Engineer: A tryptophan sits on a helix of our target, the addiction module toxin RelE from Pseudomonadota. The target sequence is: MSPEAAGYAVSVTIRWSEYALRERVILWNQLSNTSPSAALNLNVSVERALRHLRCFPAMGRPHRAGNTRVLVPHKRYKLIYRLKENAVTILSLHNVSRPWPPRDYPFHD

The binder is a nanobody, numbered sequentially rather than by an antibody scheme, and it starts as: QLQLVESGGGLVQAGGSMRLSCAASRNVNIGVMGWHRQAPGKQRELVAKIVLDITNYADSVKGRFTISRDNTKNTVYLQMNSLKVEDTAVYYCAAFSVLTSETYWGQGTQVTVSS

Predicted structure:
Amino acid sequence: MSPEAAGYAVSVTIRWSEYALRERVILWNQLSNTSPSAALNLNVSVERALRHLRCFPAMGRPHRAGNTRVLVPHKRYKLIYRLKENAVTILSLHNVSRPWPPRDYPFHD
Amino acid sequence: QLQLVESGGGLVQAGGSMRLSCAASRNVNIGVMGWHRQAPGKQRELVAKIVLDITNYADSVKGRFTISRDNTKNTVYLQMNSLKVEDTAVYYCAAFSVLTSETYWGQGTQVTVSS
């Protein structure tokens, strides 16, 4: 029996904010230049977390304020995301060694 | 499906210049584009890449080649100056999506540098 036939909605849209996408691309480029294996491992960890998030969008712990949540797919990085209705927006791929929020962080609660 | 089409290749004398173009079939939401080349009997090697506004070059082409992007045309360019015979190769445009971990390749364009 499919979830739709049983009345459950299982569709979740995951989008990357422009800011988070920029963070991800810059980080990938920095890692791939010095350690291609580390860049691969980070990408695998992030993608695995996104697969879980599609199934369990509220699995992240509440983060500071608003509808923001945090998921930790990697020891050095956090995924900060917003869950609203059935849409997940990745707000930041944040380096845990840096203070929150970054100076150029564009989102407000 | 993203398609990449290279143009601008051909025959050029050593010391000359040539500009390659790579047109993407749609707005590229991947963040990384670049040029690779493969000389006969050799492995394909990275020549230049551009990530947002950040550029990187192989040591063998630094100071001679320049990569640039025109987002309004979904096009990436490779300006090749002071060409050498050893630059002779098939040049491939490539795009890598960090989101999908997929690499897309063009069909390649021949660059031949004669002495």

What kind of evidence do we have?

Analyst: Every structure and every effect on binding here comes from computation, not measurement.

Engineer: The first mutation is V51I, in the binder's CDR2. What does it do?

Analyst: The starting design cannot be placed reliably on RelE, so Val51 has no assignable contacts. The mutation is expected to hurt. The placement stays uncertain with isoleucine, which leaves the loss unexplained. The starting design remains the parent, the one we build on and compare against.

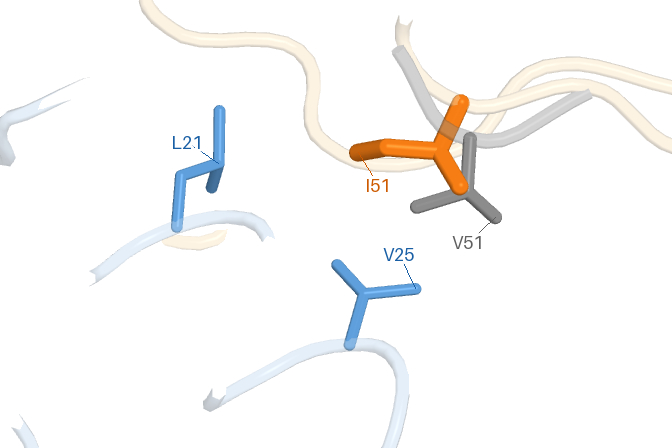
V51I near target Leu21 and Val25, with the old binder laid onto the new pose, the old side chain gray, the new one orange and target residues blue. Each close-up shows one of several predicted models, with close polar atoms joined by dashes; only those that persist from model to model count as bonds in the text.

Engineer: What about I30Y in CDR1, where Ile30 likewise has no defined partners?

Analyst: That is a large predicted gain, and this design becomes the parent. The binder now settles into a pose, with Tyr30 against target Leu21 and Arg22. A broad ring probably suits the surface formed by leucine and the hydrocarbon stem of arginine.

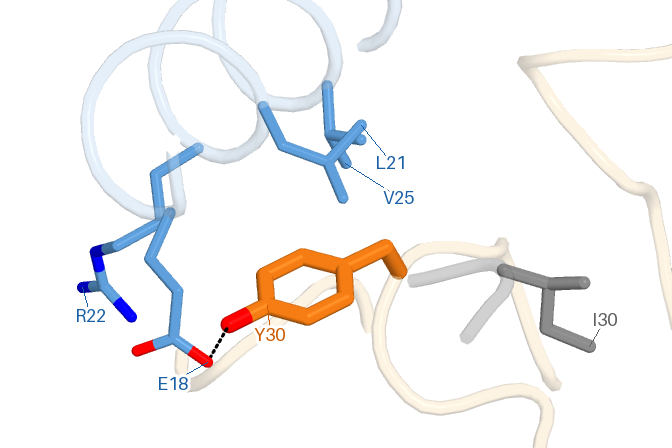
I30Y beside target Glu18, Leu21, Arg22 and Val25.

Engineer: And Y30A, replacing that ring on target Leu21 and Arg22 with a methyl group?

Analyst: It is expected to be a weaker binder. Ala30 still meets Leu21 but seems too short to reach Arg22. Tyrosine stays.

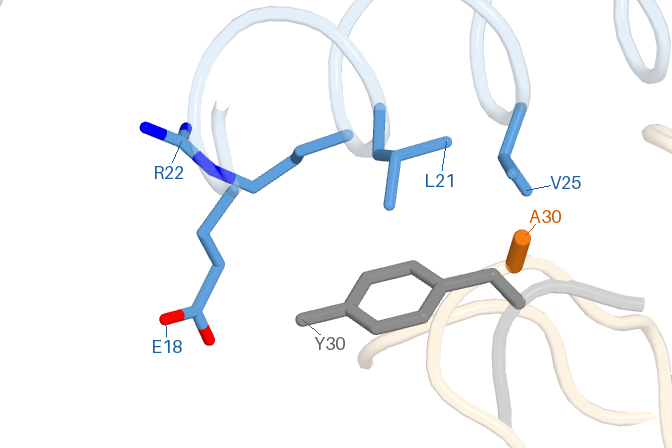
Y30A beside target Glu18, Leu21, Arg22 and Val25.

Engineer: How does V51R fare?

Analyst: In this parent, binder Val51 rests on target Val25 and Asn29. Arginine is expected to hurt badly. The design has no dependable pose, perhaps because a long, charged chain cannot fit where valine lies close against the helix.

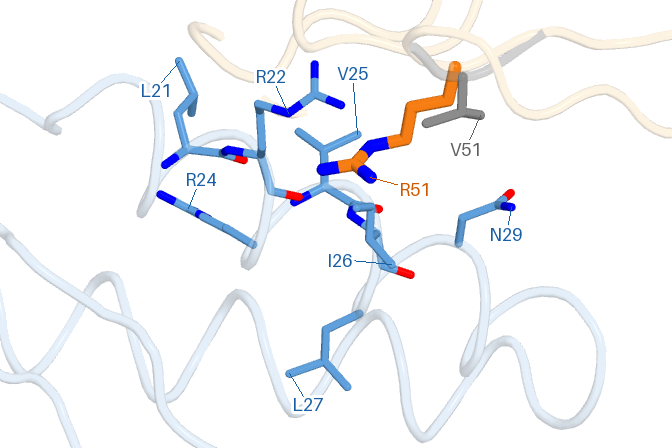
V51R laid onto the parent's pose, among target residues including Val25, Ile26 and Asn29.

Engineer: What does V98L do in CDR3?

Analyst: Binder Val98 nestles against target Arg24, Val25 and Trp28, and its backbone hydrogen-bonds to target Asn43. Leucine brings a predicted loss. It keeps the packing partners, but the hydrogen bond goes, as does a contact between binder Leu99 and target Arg24. The longer side chain may nudge the loop out of position.

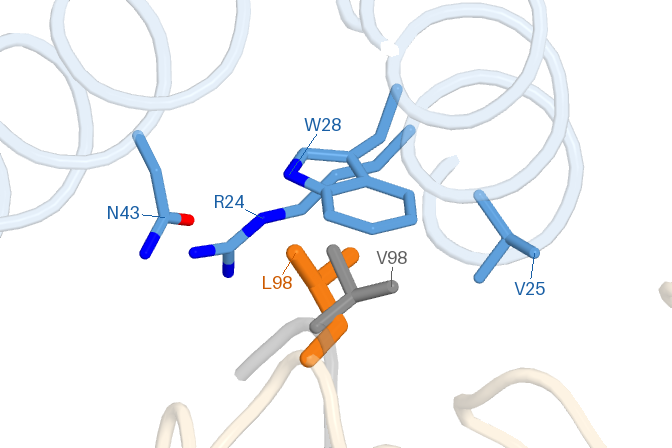
V98L with target Arg24, Val25, Trp28 and Asn43.

Engineer: And V98D, at that same valine beside target Trp28?

Analyst: The predicted loss is large. No reliable binding arrangement emerges. Aspartate is close to valine in size, so the likely cost is burying a charge against nonpolar surface, even with target Arg24 nearby.

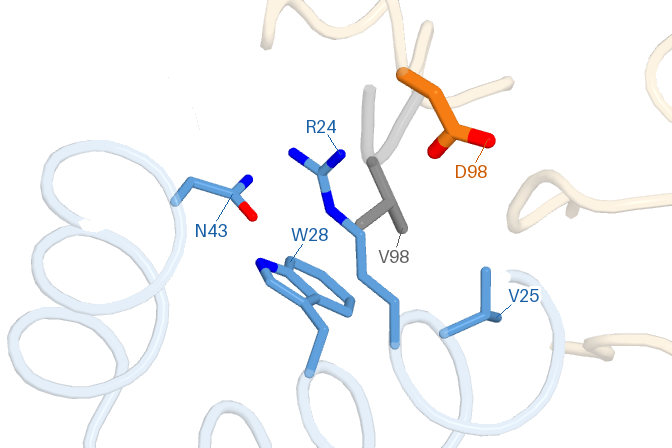
V98D laid onto the parent's pose, with target Arg24, Val25, Trp28 and Asn43.

Engineer: Binder Phe96, also in CDR3, leans on target Trp28. What happens with F96R?

Analyst: It is expected to be a much weaker binder, and its position on RelE becomes uncertain. Arginine presumably cannot replace the phenyl ring's nonpolar packing against the indole.

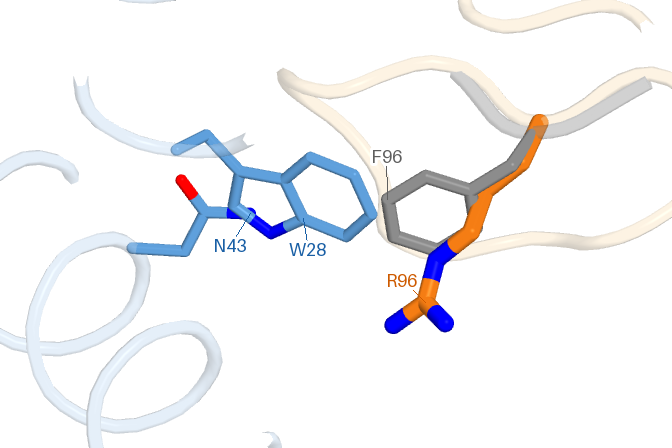
F96R laid onto the parent's pose, with target Trp28 and Asn43.

Engineer: V51F puts a ring where the binder's valine meets target Val25 and Asn29. What follows?

Analyst: A large predicted loss, with no convincing pose. Isoleucine, arginine and phenylalanine differ in chemistry but are all bigger than valine, which suggests that space is limited here. The parent keeps Val51.

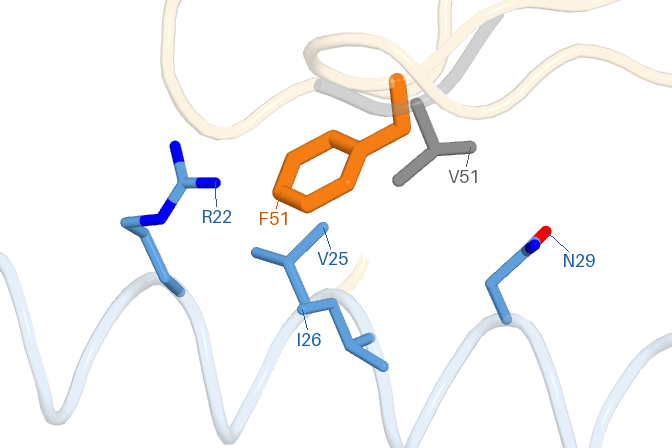
V51F laid onto the parent's pose, with target Arg22, Val25, Ile26 and Asn29.

Engineer: Y30F takes the hydroxyl off the ring lying on target Leu21 and Arg22. Does that matter?

Analyst: Predicted binding is essentially unchanged. Phe30 keeps those partners and also touches target Glu18, so the ring appears to matter more than the hydroxyl. The parent retains tyrosine.

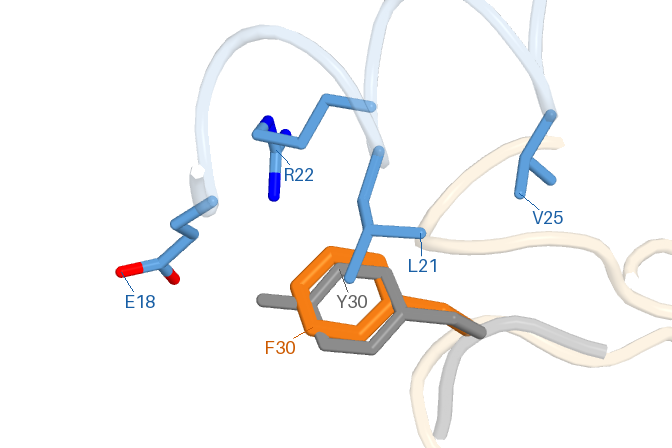
Y30F beside target Glu18, Leu21, Arg22 and Val25.

Engineer: What about V98Q, where the binder's valine contacts target Arg24, Val25, Trp28 and Asn43?

Analyst: Glutamine is expected to hurt severely. The binder can no longer be placed with confidence. Although neutral, glutamine is longer and more polar than valine, and both traits probably count against it.

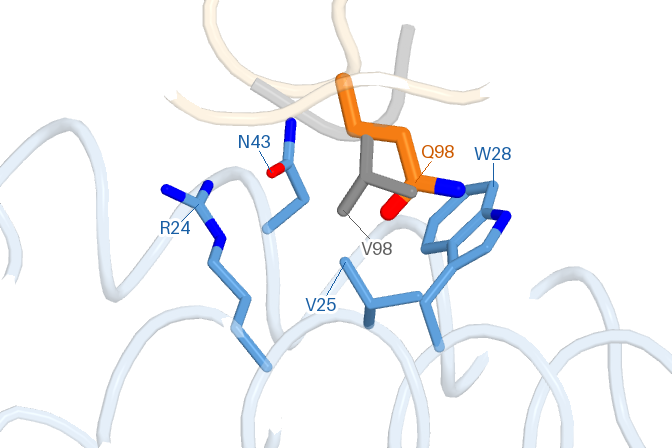
V98Q with target Arg24, Val25, Trp28 and Asn43.

Engineer: How about T103E in CDR3?

Analyst: Binder Thr103 makes no consistent contact with RelE. The mutation is expected to help, and it joins I30Y in the parent. Glu103 has no lasting contact either. Elsewhere, binder Tyr30 picks up target Val25 and binder Asn56 hydrogen-bonds to target Asn29, while binder Val98 loses target Arg24. An indirect effect on loop shape or electrostatics is possible, but the contacts do not establish the cause.

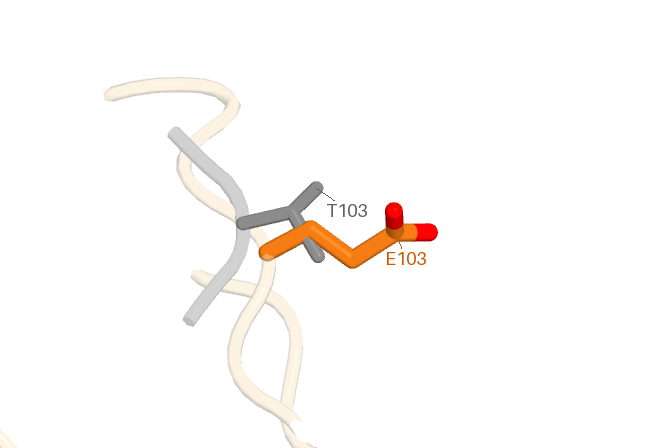
T103E, with no target residue close enough to be drawn.

Engineer: What does L52Q do in CDR2?

Analyst: Binder Leu52 lies against target Arg22 and Ile26. With glutamine, the design is expected to be a weaker binder. Gln52 holds on to Arg22 but loses Ile26, plausibly because an amide is a poor partner for a hydrocarbon side chain.

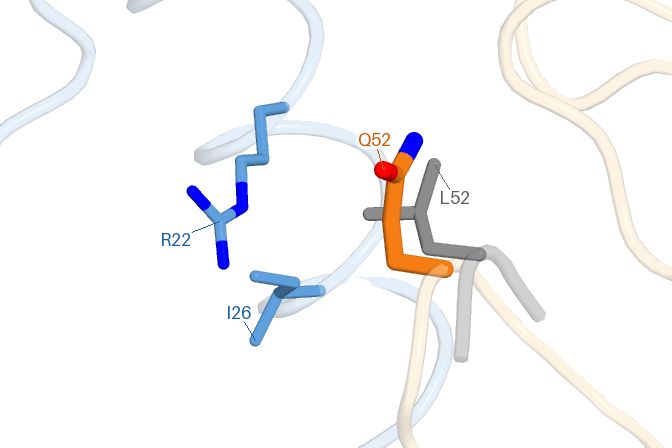
L52Q with target Arg22 and Ile26.

Engineer: Binder Tyr30 now covers target Leu21, Arg22 and Val25. What if Y30I restores the original residue?

Analyst: That gives a predicted loss. With Glu103 present the design does have a pose, but Ile30 reaches only Leu21. Being hydrophobic is apparently not enough without the ring's breadth.

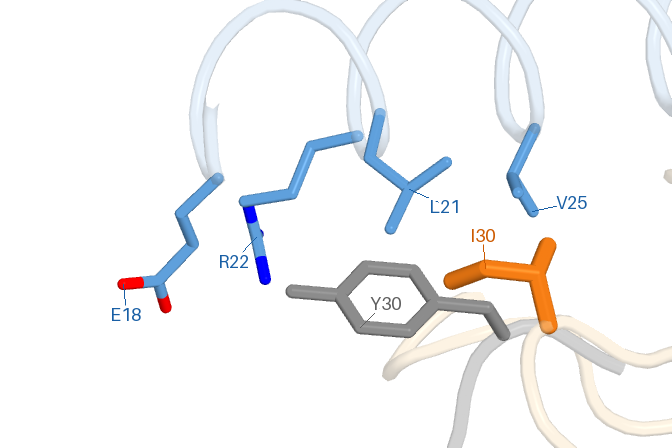
Y30I beside target Glu18, Leu21, Arg22 and Val25.

Engineer: And Y30T, replacing the same tyrosine on the same patch?

Analyst: Threonine is expected to hurt. It merely grazes target Val25, and binder Ile54 loses its contact with target Ile26. Like alanine and isoleucine, it probably covers too little of the patch, so Tyr30 stays.

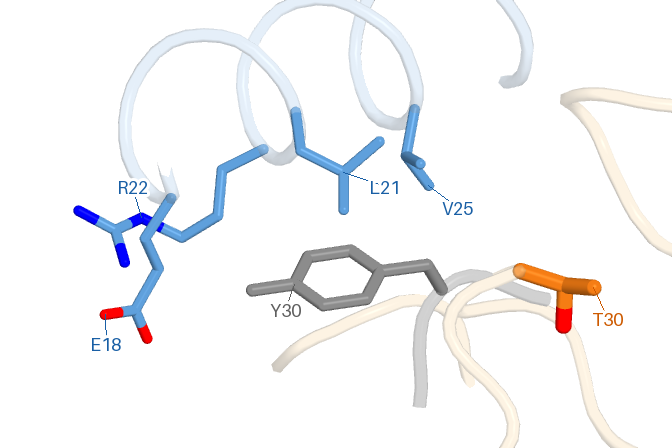
Y30T beside target Glu18, Leu21, Arg22 and Val25.

Engineer: Next door in CDR1, what comes of G31M?

Analyst: Binder Gly31 has no stable partner on the target. Methionine yields a predicted gain and is carried into the parent. Met31 finds no stable partner either, and binder Tyr30 and Asn56 lose their recently added contacts with target Val25 and Asn29. The contacts do not explain this result, though replacing a flexible glycine might steady the loop.

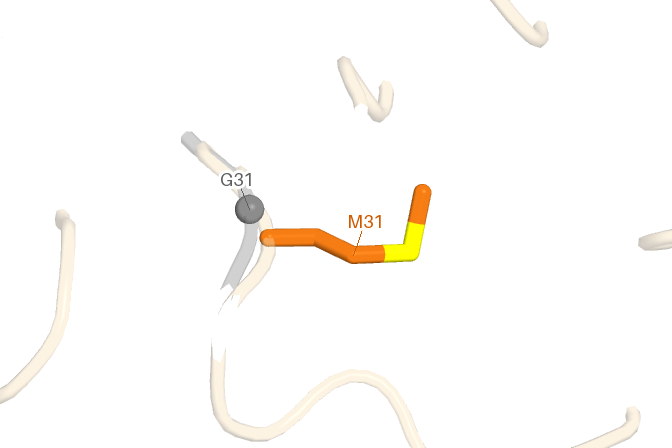
G31M, with no target residue near enough to be shown.

Engineer: What about V98S?

Analyst: In this parent, binder Val98 again touches target Arg24 along with Val25 and Trp28, and its backbone bonds to Asn43. Serine is a large predicted loss. It keeps Trp28 and the backbone bond but gives up Arg24 and Val25. Binder Lys49 also loses its hydrogen bond to target Asn29, and binder Val51 comes away from target Val25. The backbone bond seems insufficient without valine's nonpolar bulk.

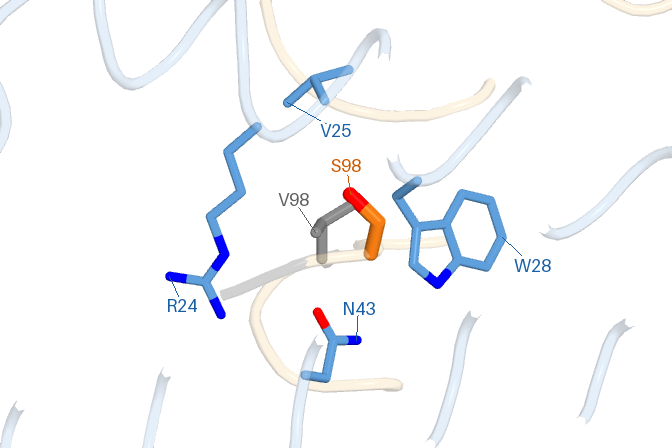
V98S with target Arg24, Val25, Trp28 and Asn43.

Engineer: Which design comes out best overall?

Analyst: The one carrying I30Y, G31M and T103E. It is expected to be a much stronger binder than the start, with moderate confidence in its modelled interface. Its sequence is: QLQLVESGGGLVQAGGSMRLSCAASRNVNYMVMGWHRQAPGKQRELVAKIVLDITNYADSVKGRFTISRDNTKNTVYLQMNSLKVEDTAVYYCAAFSVLTSEEYWGQGTQVTVSS

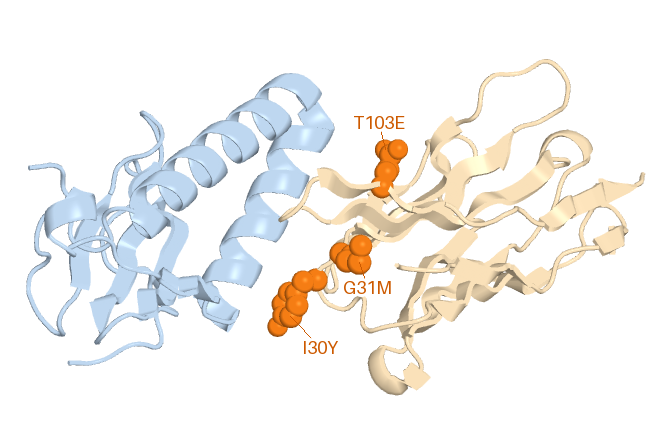
The final complex, with the target pale blue, the binder pale orange and side chains that differ from the start as orange spheres.

Engineer: So what does this target want from a binder?

Analyst: The predictions favor closely fitted, mostly nonpolar side chains along the target helix from Leu21 to Asn29. Binder position 30 prefers an aromatic ring, tyrosine or phenylalanine, over target Leu21 and Arg22. Target Trp28 is met by binder Val32, Phe96 and Val98, with Val98 combining compact packing and a backbone bond to target Asn43. In CDR2, a small valine at 51 suits target Val25 and Asn29, and leucine at 52 spans target Arg22 and Ile26.

The model also has binder Ile54 on target Ile26, binder Leu99 on target Leu21, and binder Lys49 hydrogen-bonding to target Asn29, Ser32 and Asn33, although no mutation tests these or Val32. Binder Met31 and Glu103 are favored without steady contact, so positions off the interface deserve attention too.

On the binder, the predictions argue against small or aliphatic replacements for the ring at 30, larger residues at 51, glutamine at 52 and arginine at 96. At 98, even leucine is expected to hurt, and polar or charged side chains far more.